Client: What surface does this minibinder cover on its target, the UPF0122 protein KHZ95_06145 from Eubacteriales?

Consultant: A mostly helical patch of tyrosines and leucines, bordered by charged side chains. Structures and binding changes here all come from computer prediction, not measurement.

Client: The target sequence is MDKIYHITLLLDFYGELLTEKQRSVMSSYYFDDYSLNEIAEEHSITRQAVQDMIKRTEKLLNQYEEKLMLVDKYLNRKNKVDMALNEIDALINEGNDKLLQVRSLVSGILD

The 64-residue starting binder is MRILRRMADLIEKYIRGELTEEEAKDRLKELVKYYKYMHGLSDEEARNVYAVFYIAIEEYKKSQ

Structure prediction before any mutation:
Amino acid sequence: MDKIYHITLLLDFYGELLTEKQRSVMSSYYFDDYSLNEIAEEHSITRQAVQDMIKRTEKLLNQYEEKLMLVDKYLNRKNKVDMALNEIDALINEGNDKLLQVRSLVSGILD
Amino acid sequence: MRILRRMADLIEKYIRGELTEEEAKDRLKELVKYYKYMHGLSDEEARNVYAVFYIAIEEYKKSQ
């Protein structure tokens, strides 16, 4: 799995447990694509301190996931939904248009 | 997750001095009890929620 995608999931599930500074730095880096230097200027700290904070926060997010497995549980549910959608799509391709509404409901489970 | 939001609220109250550590633990125990009943959390899952709470408290302390 793509590392950046995995970290964005960790941030979505566990971001409320981070300090405000950790959330701001991680959001700027992973969601807003700011450079380390830009983040360092914004927070009045060194580039190395930003890098250290990002690395430590990633480790912290992984510690939370080790205990709660929220990302893993989500990915397993997503897998099941994707498999169901594949079967539904096959039946729609065979002409069963009534399944279009069912497809919409199933795809919405992950929303 | 609603439990994580409520945990964060407890941690903030403890850090601000609005709750003692024991008061925060007691509130967490009630929160975990509620979620065990409502969502069927195992004893191990409940212990892991408590472990996350203490990891987060230590991180907030370091950020001071």

Each trial mutates the best binder so far, the parent. Should lysine in place of Arg5 go into affinity maturation? This first-helix arginine packs against target Glu16, with a salt bridge and a backbone hydrogen bond.

Consultant: Optional; predicted binding seems unaffected, so the parent stays. Lysine keeps only the packing, suggesting those polar bonds add little.

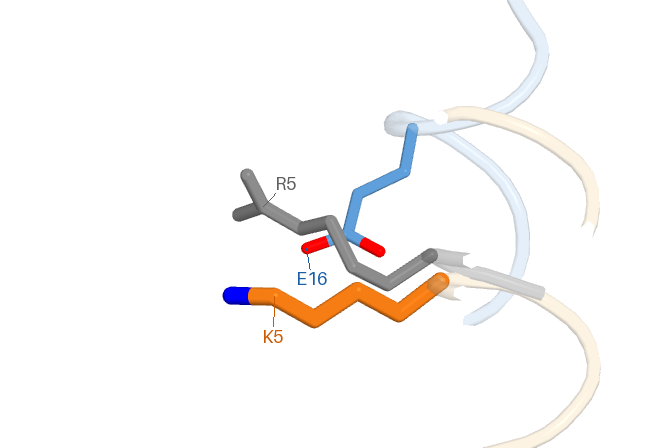
Lysine in place of Arg5 beside target Glu16, with the old side chain gray, the new orange and target residues blue. The close-ups each come from a single predicted structure, whose polar contacts are dashed; a bond that most other predictions lack is treated as absent in the text.

Client: How would you characterise serine in place of Met1 with glutamate in place of Ala51? Met1 grazes target Leu70; Ala51, on the third helix, meets target Lys67.

Consultant: The modelled bound state is stabilised, and both carry forward. Ser1 brushes target Phe13 and Glu16, while Glu51 adds a salt bridge to Lys67. That charge pairing may explain the gain, though neither mutation is tried alone.

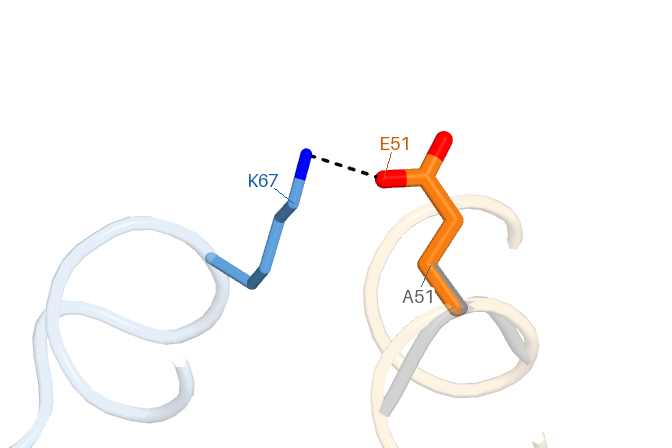
Glutamate in place of Ala51, with target Lys67.

Client: How is binding affected by tyrosine in place of Glu45, which forms a salt bridge with target Lys73?

Consultant: It isn't, really, in the prediction, and Glu45 stays. Tyrosine packs against target Leu68 and hydrogen-bonds to its backbone, perhaps an even trade.

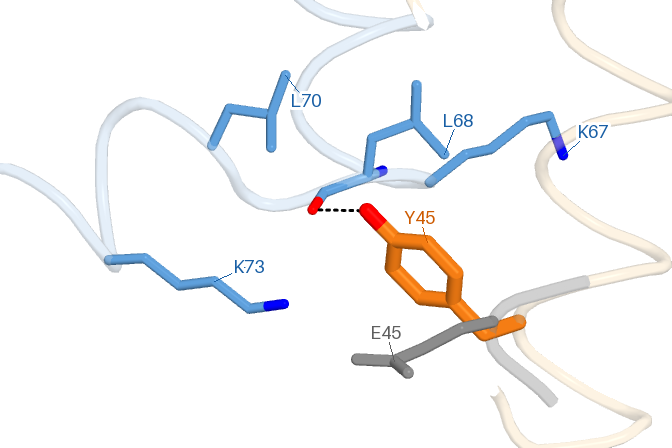
Tyrosine in place of Glu45, with target Lys67, Leu68, Leu70 and Lys73.

Client: What verdict would you give phenylalanine in place of Arg5 with aspartate in place of Tyr60? Arg5 holds target Glu16; Tyr60 lies against the target's Leu18–Thr19 loop, hydrogen-bonding to Leu18's backbone.

Consultant: Unfavourable; predicted binding goes down, so neither is kept. Phe5 only skims Glu16, and Asp60, probably too short, loses steady contact. Either loss could contribute.

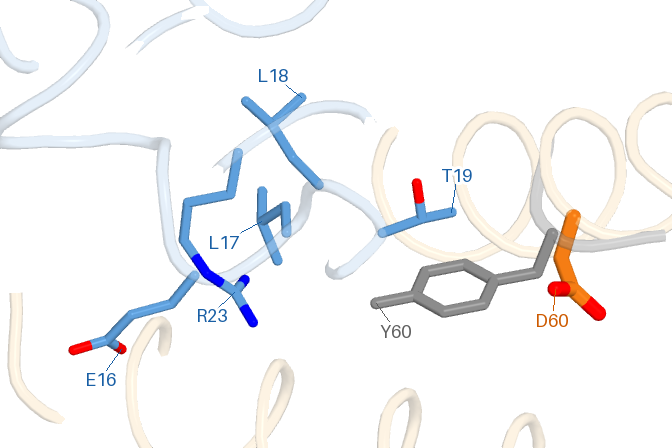
Aspartate in place of Tyr60, with target Glu16, Leu17, Leu18, Thr19 and Arg23.

Client: Suppose I introduce tyrosine in place of Arg5 and valine in place of Asn48. Arg5 engages target Glu16; Asn48 touches target Lys67 and hydrogen-bonds to its backbone. What happens?

Consultant: Predicted binding decreases sharply, and the pair is dropped. No reliable bound arrangement emerges, so contacts cannot explain it, although valine's side chain cannot make asparagine's hydrogen bond.

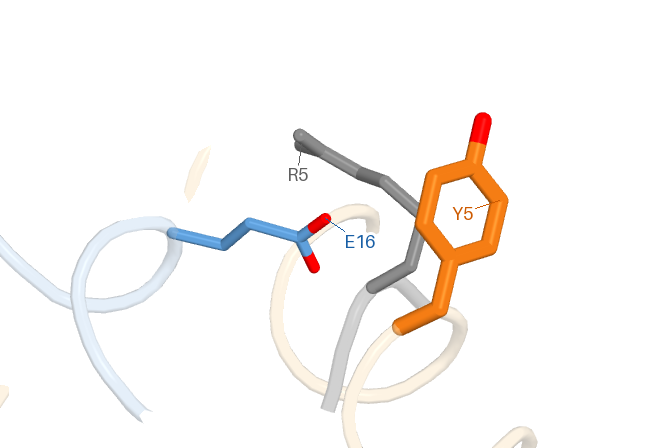
Tyrosine in place of Arg5, overlaid on the parent's pose, with target Glu16.

Client: Should aspartate in place of Glu59 go into affinity maturation? This third-helix glutamate pairs with target Arg56 and rests against target Leu60.

Consultant: Yes; it seems to boost predicted binding and joins the parent. Asp59 keeps both contacts and adds hydrogen bonds to target Gln22 and, through the backbone, Arg56. Binder Ile55 gains target Gln63, while Tyr60 loses its loop contacts. The shorter acid probably fits this polar spot better.

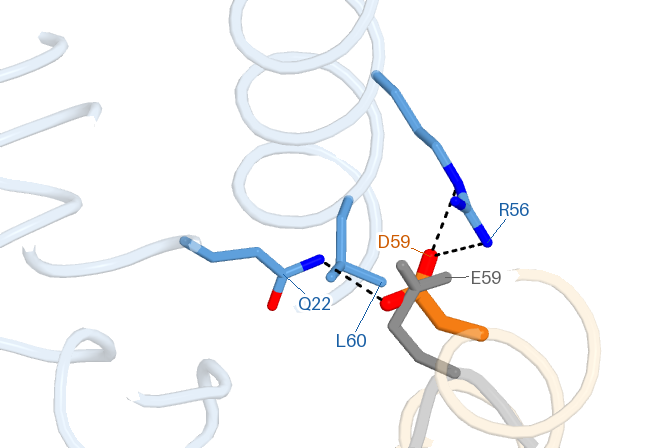
Aspartate in place of Glu59, with target Gln22, Arg56 and Leu60.

Client: How does the bound state respond to methionine in place of Val52 and tryptophan in place of Ala56? Both originals pack against target Tyr64, and Val52 also against target Lys67 and Leu68.

Consultant: It is predicted to be strongly destabilised, so both are discarded. The binder's placement becomes uncertain. Crowding around Tyr64 is plausible, but neither mutation can be singled out.

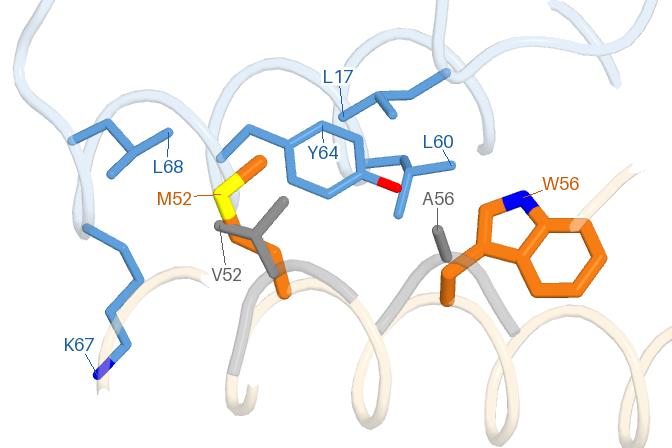
Methionine in place of Val52 and tryptophan in place of Ala56, with target Leu17, Leu60, Tyr64, Lys67 and Leu68.

Client: How is binding affected by methionine in place of Leu28, on the second helix, and leucine in place of Ile57, on the third? Neither original steadily touches the target.

Consultant: Positively, by prediction, and both enter the parent. Neither makes steady contact afterwards. Binder Tyr60 regains target Leu18 and Arg5 packs against target Glu16, while Ala8 and Ile55 each lose a contact. Internal repacking may be responsible; the contacts don't settle it.

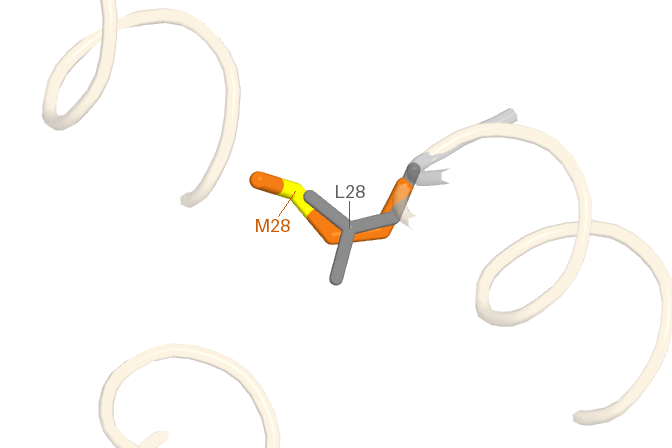
Methionine in place of Leu28, with no target residue near enough to draw.

Client: Your verdict on phenylalanine in place of Leu4 with threonine in place of Val52? Leu4 sits against target Tyr14 and Leu17, Val52 against target Tyr64, Lys67 and Leu68.

Consultant: Neutral; predicted binding is flat and the parent stands. Phe4 additionally reaches target Leu68 and Leu70, while Thr52 loses Lys67. The effects may cancel, or both may be small.

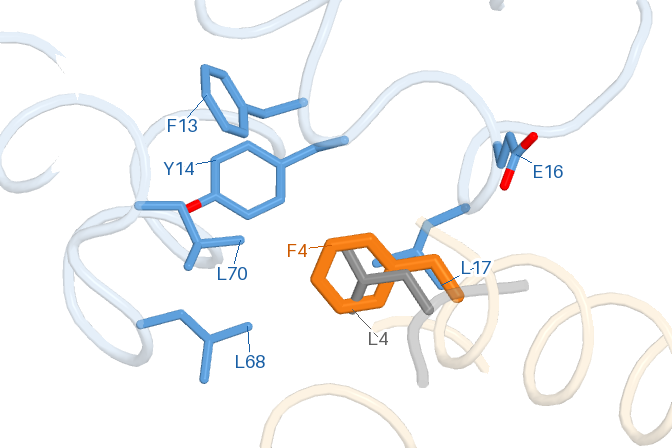
Phenylalanine in place of Leu4, with target Phe13, Tyr14, Glu16, Leu17, Leu68 and Leu70.

Client: Say I introduce tryptophan in place of Ala8 and threonine in place of Tyr60. Ala8 grazes target Glu16 and Leu17; Tyr60 holds the target's loop. What happens?

Consultant: Predicted binding stays put, and neither is adopted. Thr60 loses steady contact, but Trp8 spreads across target Glu16 through Thr19. One aromatic ring may be standing in for the other.

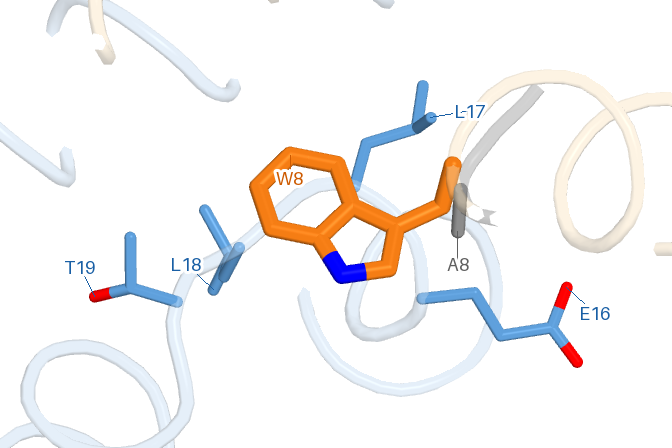
Tryptophan in place of Ala8, with target Glu16, Leu17, Leu18 and Thr19.

Client: Should alanine in place of Asp59 go into affinity maturation? The aspartate contacts target Gln22, Arg56 and Leu60.

Consultant: No; it seems to undermine predicted binding. Alanine keeps only Leu60, and binder Arg5 also loses its salt bridge. This lone mutation suggests the acid's polar bonds matter.

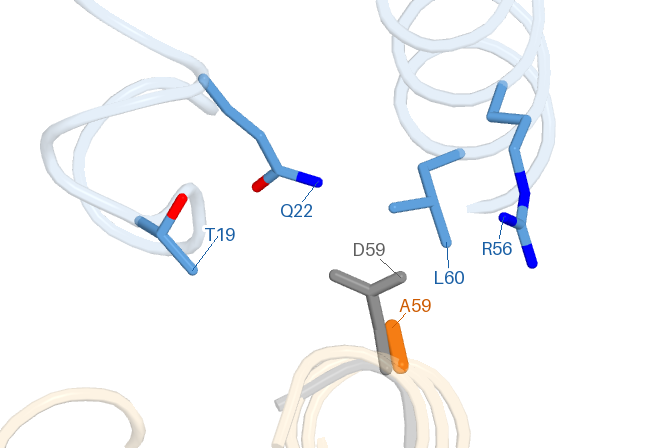
Alanine in place of Asp59, with target Thr19, Gln22, Arg56 and Leu60.

Client: How would you characterise serine in place of Ile55, which packs against target Tyr64, with tyrosine in place of Asp59, the partner of target Gln22 and Arg56?

Consultant: The computed bound state is greatly destabilised, and the parent remains. Ser55 hardly reaches Tyr64; Tyr59 still hydrogen-bonds to Gln22 but has no salt bridge. Binder Glu51 and Ala56 lose packing too. Losing both hydrophobic cover and charge pairing probably adds up.

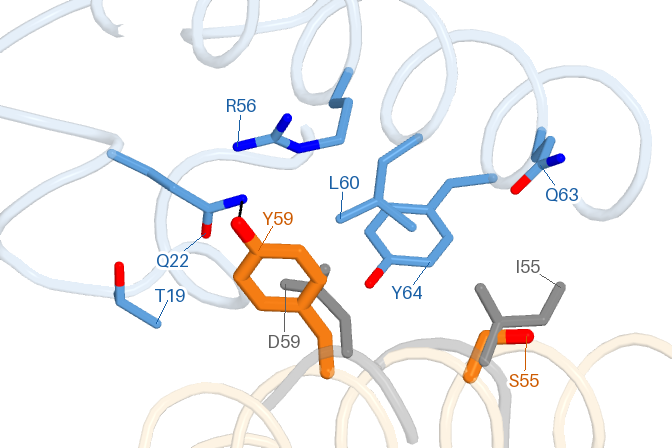
Serine in place of Ile55 and tyrosine in place of Asp59, with target Thr19, Gln22, Arg56, Leu60, Gln63 and Tyr64.

Client: How is binding affected by tyrosine in place of Arg5 with arginine in place of Lys62? Arg5 bonds to target Glu16; Lys62 brushes target Arg56.

Consultant: Hardly at all in the model, so neither is kept. Tyr5 merely grazes Glu16, and Arg62 packs against Arg56 despite their like charges. Since Tyr5 is tolerated here, suspicion for the earlier collapse shifts toward Val48, though the parents differ.

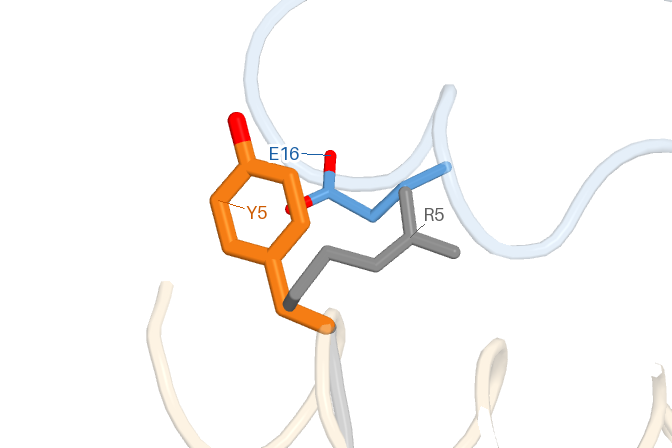
Tyrosine in place of Arg5, with target Glu16.

Client: What verdict for alanine in place of both Asp59 and Tyr60, which hold target Gln22, Arg56, Leu60 and the loop?

Consultant: Unfavourable; predicted binding falls steeply, and both are rejected. Ala59 retains only Leu60, and Ala60 has no steady partner. The drop exceeds that for Ala59 alone, implying Tyr60 contributes.

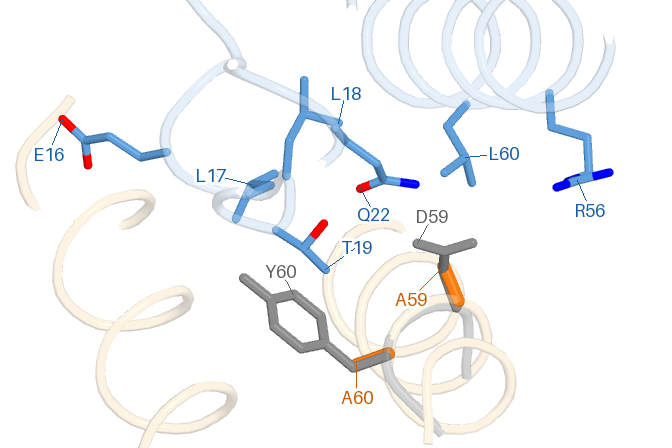
Alanine in place of Asp59 and Tyr60, with target Glu16, Leu17, Leu18, Thr19, Gln22, Arg56 and Leu60.

Client: If I introduce methionine in place of Leu4, which touches target Tyr14 and Leu17, what happens?

Consultant: Predicted binding holds level, so Leu4 stays. Methionine keeps both contacts and adds target Leu68. This patch seems to accept various hydrophobic shapes without rewarding extra reach.

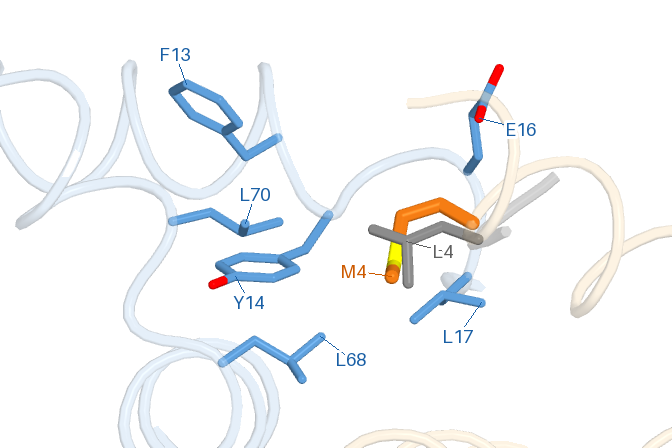
Methionine in place of Leu4, with target Phe13, Tyr14, Glu16, Leu17, Leu68 and Leu70.

Client: Should methionine in place of Ala24, on the second helix, and threonine in place of loop residue Ser42 go into affinity maturation? Neither original has steady target contact.

Consultant: Optional; predicted binding seems unchanged, and they are left out. Both remain off the interface, which probably explains it, although binder Arg5 loses its salt bridge and nears target Arg23.

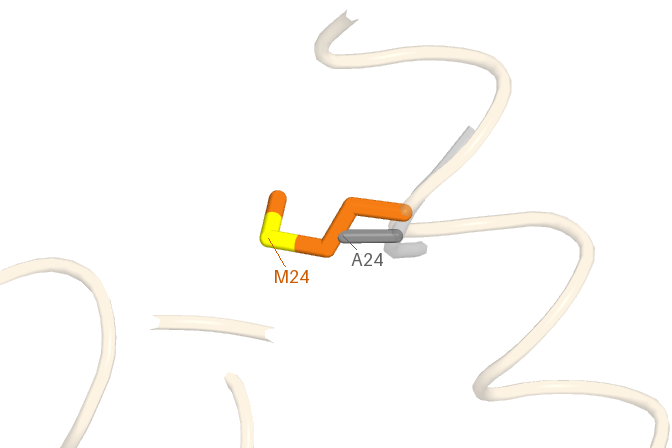
Methionine in place of Ala24, with no target residue close enough to show.

Client: Which design comes out best?

Consultant: The one carrying Ser1, Met28, Glu51, Leu57 and Asp59, predicted to bind far better than the start, with a confidently modelled interface: SRILRRMADLIEKYIRGELTEEEAKDRMKELVKYYKYMHGLSDEEARNVYEVFYIALEDYKKSQ

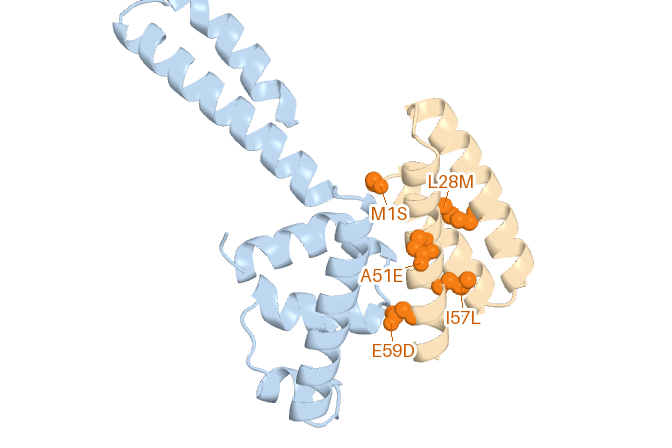
The final complex, target pale blue and binder pale orange, with side chains that differ from the start as orange spheres.

Client: So what does this target want?

Consultant: The predictions favour a short acid at binder position 59, facing target Gln22 and Arg56, and tyrosine at 60 against the target's loop. They favour compact hydrophobic Val52, Ile55 and Ala56 around target Tyr64, and a hydrophobic side chain at 4 against target Tyr14 and Leu17. Asn48 and Glu51 beside target Lys67 look worth keeping, on evidence from paired mutations, though both only pack there in the final model. Position 5 is forgiving. Avoid removing the acid at 59, enlarging 52 and 56 together, or stripping the ring from 60 with nothing else covering the loop.